Mutational analysis of a nanobody designed against PncC

The target was nicotinamide-nucleotide amidohydrolase PncC from Actinomycetes.

Target sequence: MSDASALLDLLRERGWTVAVAESLTGGQVASALVDVPGASAVMRGGVVAYATDVKRDVLGVDAALLAAEGAVHPEVARQMAAGVAALLGADVGIATTGVAGPDPQDGKDVGTVCIAVRTPVGEVVQTFHIDGDRAAIRSATTARALSETLLAL

Starting nanobody, numbered sequentially along the chain: DVQLVESGGGLVQPGGSLRLSCAASGRTSSIYLMGWFRQAPGKAREFVVAINRNGYTLDAVSLEGRFTISRDNAKNTVYLQINSLRPEDTAVYYCASVVSLDYTYENELSRFNYWGQGTLVTVSS

Computed backbone of the complex, before any changes:
Amino acid sequence: MSDASALLDLLRERGWTVAVAESLTGGQVASALVDVPGASAVMRGGVVAYATDVKRDVLGVDAALLAAEGAVHPEVARQMAAGVAALLGADVGIATTGVAGPDPQDGKDVGTVCIAVRTPVGEVVQTFHIDGDRAAIRSATTARALSETLLAL
Amino acid sequence: DVQLVESGGGLVQPGGSLRLSCAASGRTSSIYLMGWFRQAPGKAREFVVAINRNGYTLDAVSLEGRFTISRDNAKNTVYLQINSLRPEDTAVYYCASVVSLDYTYENELSRFNYWGQGTLVTVSS
């Protein structure tokens, strides 16, 4: 059983819905969830908030935070997760932001990623490094977002 | 708060198996995640495996399934089954738990709030 399938089963058992906010992963988290038959029972949708101003204007990420820390930061991820859950009326929000490369961004090295999961019972926010090229970083971030959500439930 | 007590360490031969136990006491209903780390002589403490309250497990990819975590909710205890033991598995094995969601984790080590004292596993010919 894939993590995406297990996540959707658990969400259905809890009566919870999920929304995703993605930057570097570009929609891969949402796609992994939608790939599972029956996802419509719990999947509300998502926002690919790739540009910094979209994080602010659509997801409500604090402007001063973005100016001070850039778009790759654990608090930015936390606010993206909370923002997308509120925007789409979901119980669970999953957010990804990070540097897929090939160049560093906002003073952060390639492979620096932040993942946030917001649920009705708490929030988990993590920063970590993933080795690899752009595709590997995006793919590993996607997998980690799903596993981190499962751990937080 | 939470106290963790490991047991089951000892001397084993290469190719053997060992089961470690970690009994939790205190505010055990607050535990989101329990897991195992290990620290070999002269090396950093490294993540081995964890299990959450729903039974979902996450293990270190480099250990390739030789380490299996399980839990007994009635006893507030998690177990680490170590199979096909190798000399490089010689380490102090630590139980750890997460009792609340933190704002930020920079690595698996910093995620865990409470730690046991460790139990030594020695694999020698």

All structures and binding outcomes here were predicted by a computer model, not measured.

Step 1. Mutating R to Q at nanobody position 53 (CDR2) and N to V at position 107 (CDR3) was predicted to impair binding severely. R53 had made no stable target contact and N107 had only grazed target T127, yet the variant could not be placed reliably on PncC. These contacts did not explain the loss. The starting design remained the baseline.

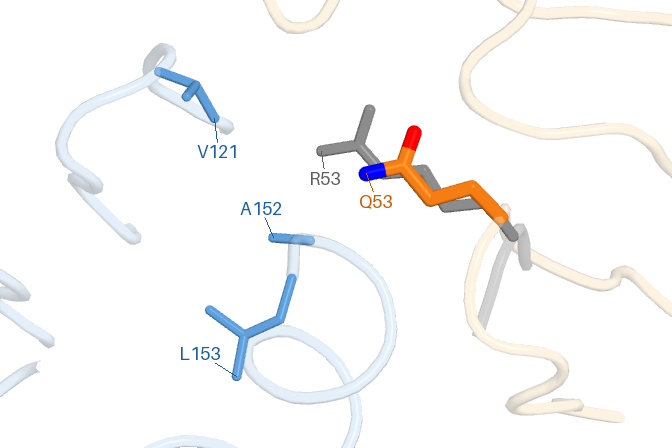
R to Q at position 53, with the old side chain in gray, the new one in orange, and target V121, A152 and L153 in blue. Only one of the repeated predictions is pictured each time, with dashes for its possible hydrogen bonds; the discussion ignores those that don't recur across predictions.

Step 2. L to V at position 58 (CDR2), with R to N at position 111 (CDR3), was expected to hurt greatly. In the baseline, L58 rested against target L151, while R111 hydrogen-bonded to target Q126 and formed a salt bridge with target E148, despite lying near the target's like-charged R144. The variant had no dependable binding mode, perhaps because shorter side chains gave up both the packing and the ion pair.

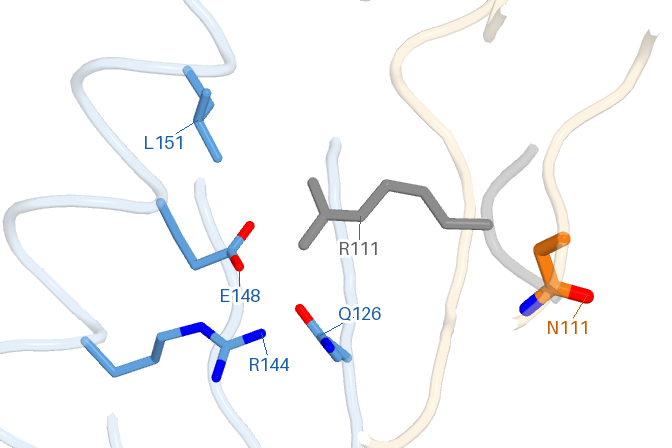
R to N at position 111, overlaid on the baseline pose beside target Q126, R144, E148 and L151.

Step 3. Y to W at position 56 (CDR2) and E to H at position 106 (CDR3) were predicted to impair binding sharply. Y56 had hydrogen-bonded to target D3 and nestled against the target's helical residues D3, S147, L150 and L151, whereas E106 only brushed target T127. No credible complex emerged. Tryptophan is bulkier and lacks the hydroxyl, so it may have fitted this site poorly.

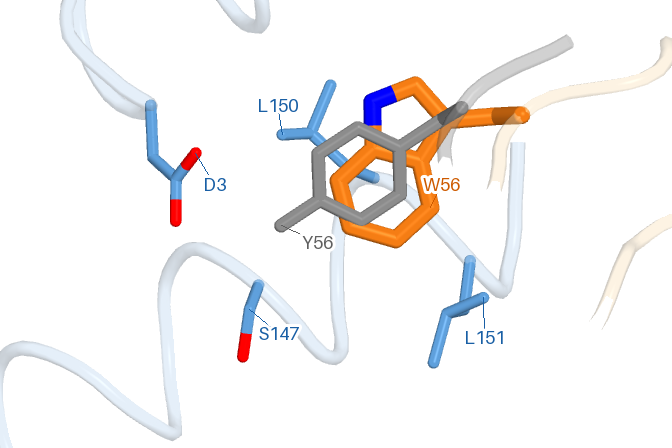
Y to W at position 56, with target D3, S147, L150 and L151.

Step 4. Two CDR2 mutations, N to L at position 52 and N to V at position 54, were expected to hurt badly. N52 had hydrogen-bonded to the target backbone at L150 and L151, and N54 to target R14 and the backbone of target L153. Aliphatic side chains cannot make such bonds, which could explain why the variant's placement was uncertain.

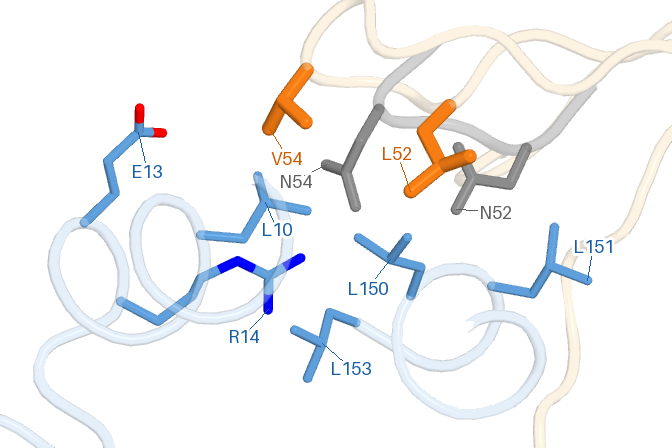
N to L at position 52 and N to V at position 54, near target R14, L150, L151 and L153.

Step 5. Changing Y to K at position 105 and E to W at position 106, both in CDR3, was predicted to impair binding greatly. Y105 had paired its backbone with a target strand at V125 and T127 and packed against target V124 and Q126. The variant found no reliable pose. Lysine can form the same backbone bonds, but may have supported them less well than a flat ring; the tryptophan could also have contributed.

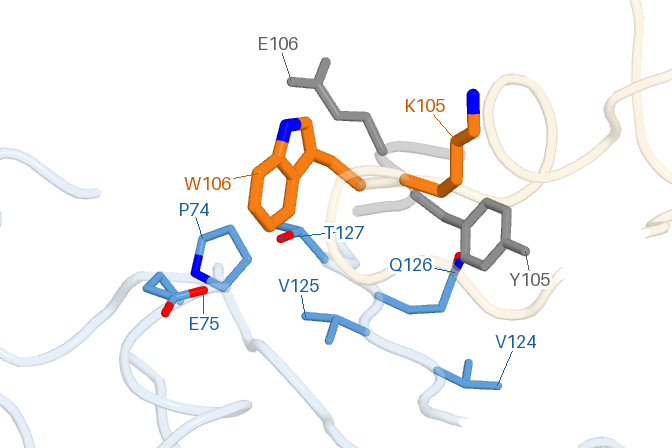
Y to K at position 105 and E to W at position 106, with target P74, E75 and V124 through T127.

Step 6. Y to R at position 32 (CDR1), with T to D at position 104 (CDR3), was expected to hurt, though less than the preceding mutations. R32 kept the tyrosine's hydrogen bond to the backbone of target V121 and added packing there, and D104 lay against target P74 as the threonine had. The contacts gave no clear cause, although a charge beside nonpolar proline may have been costly.

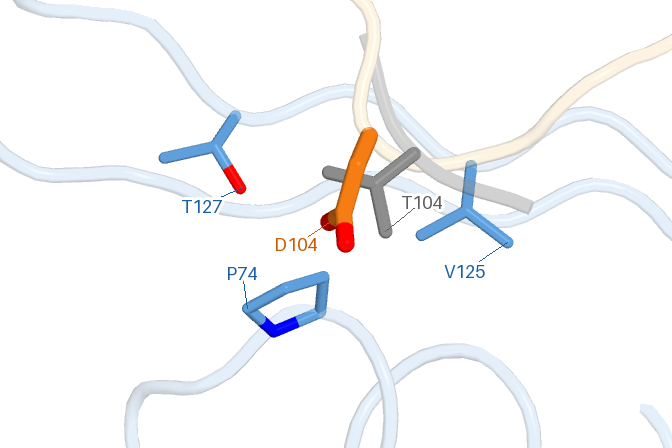
T to D at position 104, with target P74, V125 and T127.

Step 7. Together, N to W at position 52 and Y to L at position 105 were predicted to impair binding severely. The variant's position on PncC was unresolved. Tryptophan may have been too large to reproduce the asparagine's bonds to the backbone of target L150 and L151, while leucine, though hydrophobic, offered no aromatic face to target V124 and Q126.

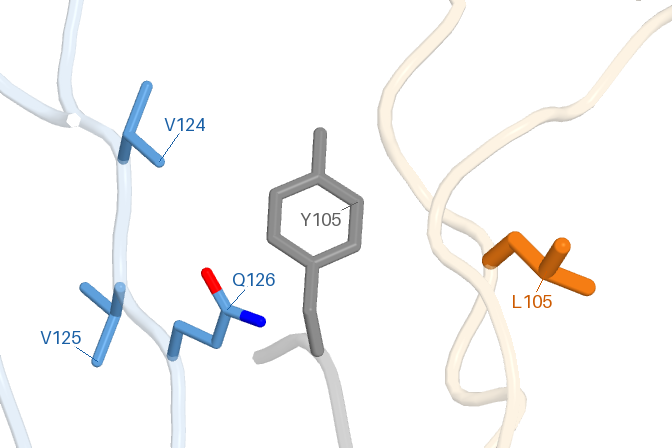
Y to L at position 105, superimposed on the baseline pose with target V124, V125 and Q126.

Step 8. Y to M at position 56 and Y to N at position 105 were expected to hurt substantially. No trustworthy complex was obtained. The pair removed one ring from the target's helical patch around L150 and another from its strand at V124 and Q126, and either loss could have been responsible.

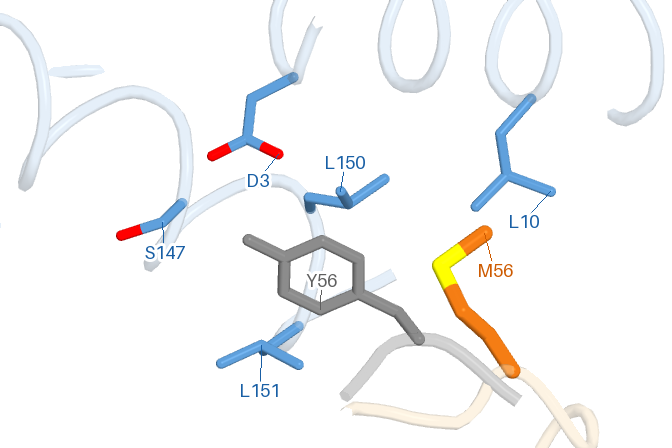
Y to M at position 56, with target D3, L10, S147, L150 and L151.

Step 9. Combining L to W at position 33 (CDR1) with Y to V at position 56 was predicted to impair binding strongly. L33 had made only glancing contact with target L151, while Y56 had packed there and bonded to target D3. The variant lacked a convincing pose, possibly because valine was too short to cover this patch or tryptophan crowded it.

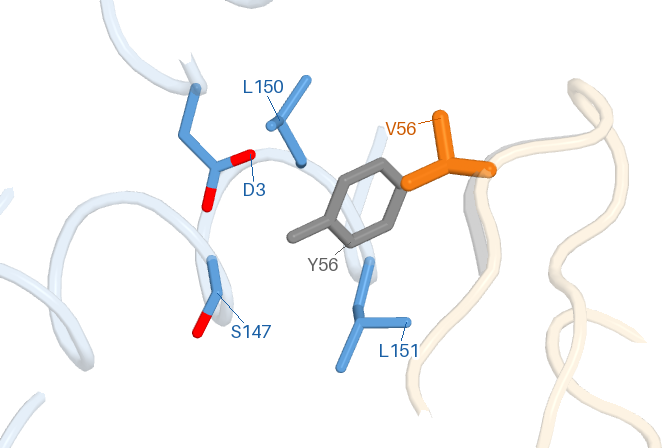
Y to V at position 56, overlaid on the baseline pose with target D3, S147, L150 and L151.

Step 10. Y to I at position 56, paired with D to W at position 102 (CDR3), was expected to hurt greatly. I56 merely skimmed target L151, losing the tyrosine's packing and its hydrogen bond to target D3. D102 had lightly touched target E123 and V125, and W102 only brushed the former. This suggested that position 56 carried much of the cost, although its effect was not isolated.

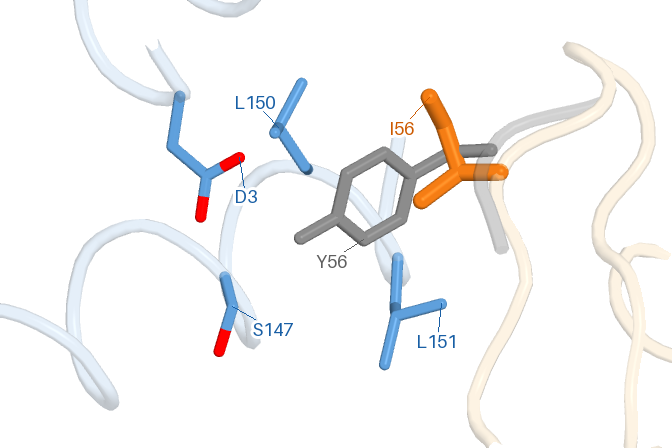
Y to I at position 56, beside target D3, S147, L150 and L151.

Step 11. Mutating Y to T at position 56 and E to W at position 108 (CDR3) was predicted to impair binding heavily. E108 had formed a salt bridge with target R144, while lying near the target's like-charged E148. The variant could not be positioned with confidence, plausibly because it lacked both that ion pair and the ring that covered target L150 and L151.

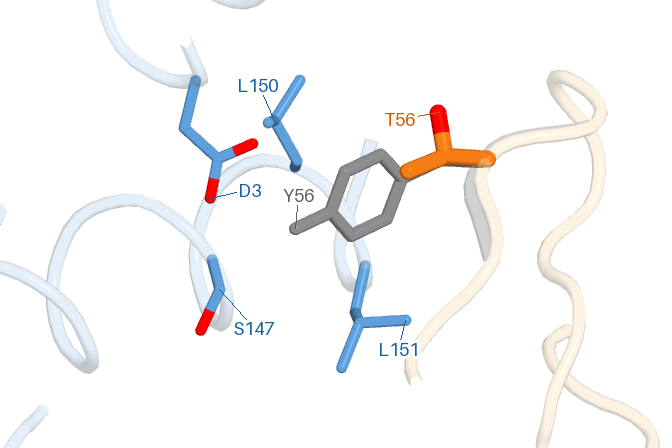
Y to T at position 56, superimposed on the baseline pose with target D3, S147, L150 and L151.

Step 12. N to V at position 54 and L to D at position 101 (CDR3) were expected to hurt severely. L101 had packed along target G122, E123 and V124, and no reliable complex was found for the variant. Aspartate may have been repelled by target E123, while valine could not replace the asparagine's hydrogen bonds to target R14 and L153.

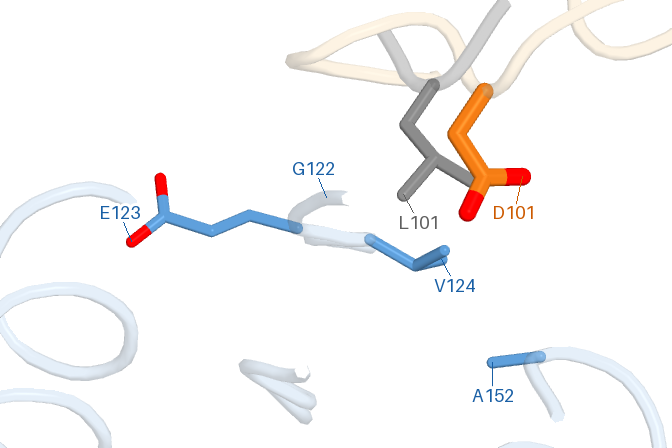
L to D at position 101, with target G122, E123, V124 and A152.

Step 13. Y to H at position 32 and E to D at position 106 were predicted to improve binding. Whereas Y32 had bonded to the backbone of target V121, H32 bonded to that of target L151 and packed against target A152. D106, like the glutamate, only grazed target T127. Elsewhere, binder L101 shifted its packing from target V124 to V121 and gained a backbone hydrogen bond with target E123, although binder D102 now lay near that like-charged residue. A small reseating of the loops may have underlain the gain. This variant became the baseline.

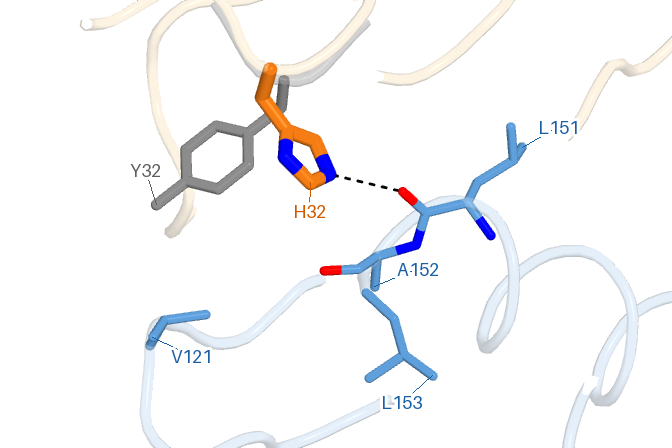
Y to H at position 32, with target V121, L151, A152 and L153.

Step 14. Against the new baseline, N to I at position 54 with D to K at position 102 was expected to hurt. I54 exchanged hydrogen bonds to target R14 and L153 for packing against target L10. K102 removed the like-charge pairing with target E123, bonded backbone to backbone with it and packed against target G122. Since those changes looked favorable, the lost polar bonds at position 54 seemed the likelier cause. Neither mutation was kept.

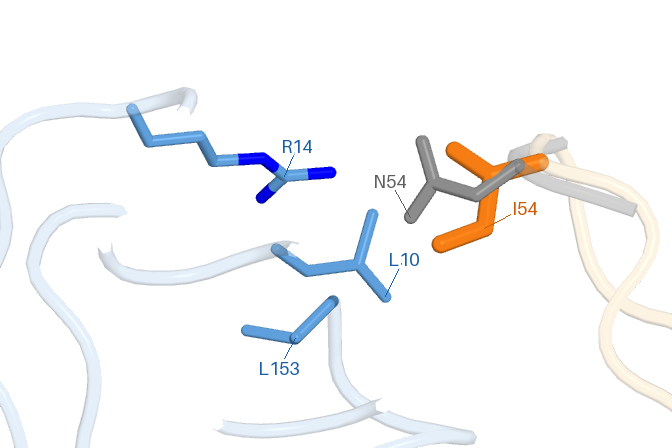
N to I at position 54, with target L10, R14 and L153.

Step 15. L to F at position 58 and Y to Q at position 105 were predicted to impair binding drastically. In this baseline, L58 still lay against target L151, and Y105 hydrogen-bonded to target E148 in addition to its strand contacts. The variant had no well-defined pose. Glutamine's polarity may not have compensated for the missing ring, or phenylalanine may have crowded target L151.

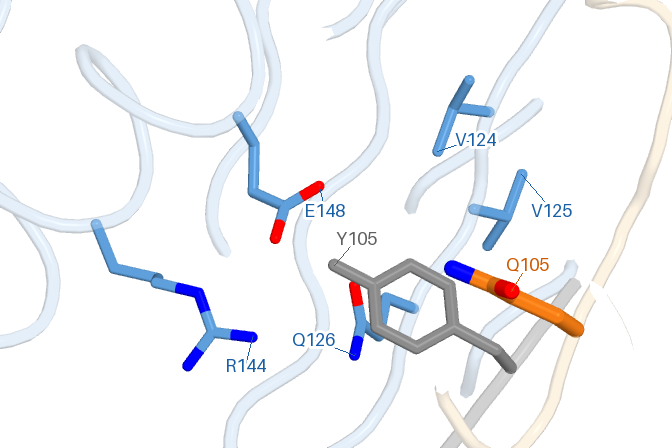
Y to Q at position 105, with target V124, V125, Q126, R144 and E148.

Step 16. Changing S to F at position 29 (CDR1) and Y to F at position 105 was expected to help. F105 lost the hydrogen bond to target E148, but kept the backbone pairing with target V125 and T127 and packed against target V125 as well as V124 and Q126. Neither residue at position 29 made lasting target contact. The ring at position 105 thus appeared to matter more than its hydroxyl, though an indirect effect of F29 remained possible. Both mutations joined the baseline.

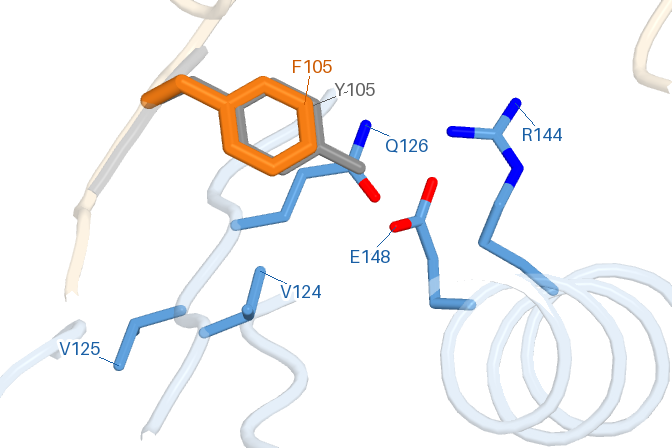
Y to F at position 105, with target V124, V125, Q126, R144 and E148.

Step 17. Two CDR3 mutations, D to N at position 102 and N to D at position 113, were predicted to improve binding. D102 had held a negative charge close to target E123, whereas the similarly sized, neutral N102 hydrogen-bonded to that residue's backbone. Position 113 had no persistent target contact before or after, so replacing repulsion with a hydrogen bond was the simplest explanation, though not one tested alone. Both mutations were retained.

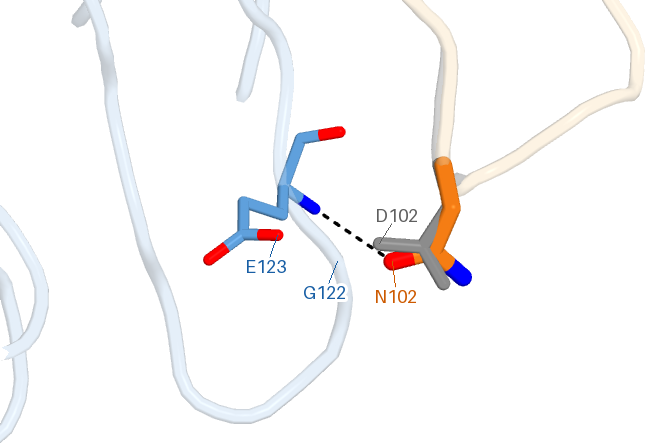
D to N at position 102, with target G122 and E123.

The design from step 17 was the best overall and was predicted to bind far better than the starting nanobody. It carried F29, H32, N102, F105, D106 and D113.

Final sequence: DVQLVESGGGLVQPGGSLRLSCAASGRTFSIHLMGWFRQAPGKAREFVVAINRNGYTLDAVSLEGRFTISRDNAKNTVYLQINSLRPEDTAVYYCASVVSLNYTFDNELSRFDYWGQGTLVTVSS

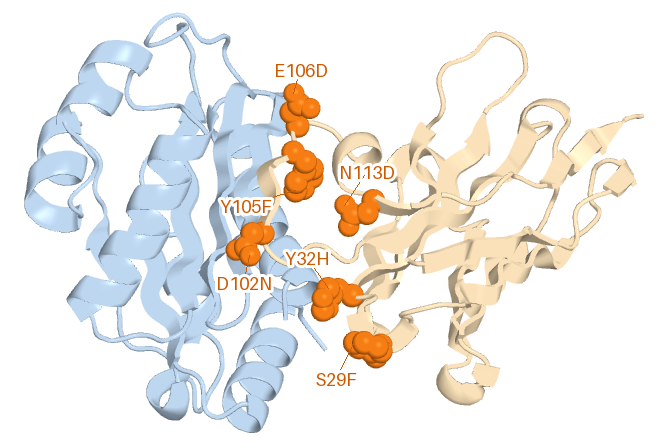
The final complex, with the target in pale blue, the nanobody in pale orange and side chains that differ from the start as orange spheres.

Overall, the predictions favored a binder that engaged both the helical patch around target L151 and the target strand from G122 to T127, though mutations always came in pairs and individual preferences were therefore inferred. On the helical side, they favored tyrosine at binder position 56 for combined packing and hydrogen bonding, leucine at 58 against target L151, and small polar asparagines at 52 and 54 to bond with the target backbone. Histidine at 32 accompanied a gain but was not among the final design's main contacts. Along the strand, they favored backbone pairing through binder L101, Y103 and F105, supported by an aromatic ring at 105, packing from T104 and a neutral amide at 102. Binder E108 and R111 supplied complementary charges for target R144 and E148. The changes to avoid, according to the predictions, were replacing Y56, removing the ring at 105, putting hydrophobic residues at 52 or 54, placing acidic residues at 101 or 102 near target E123, and giving up either salt bridge.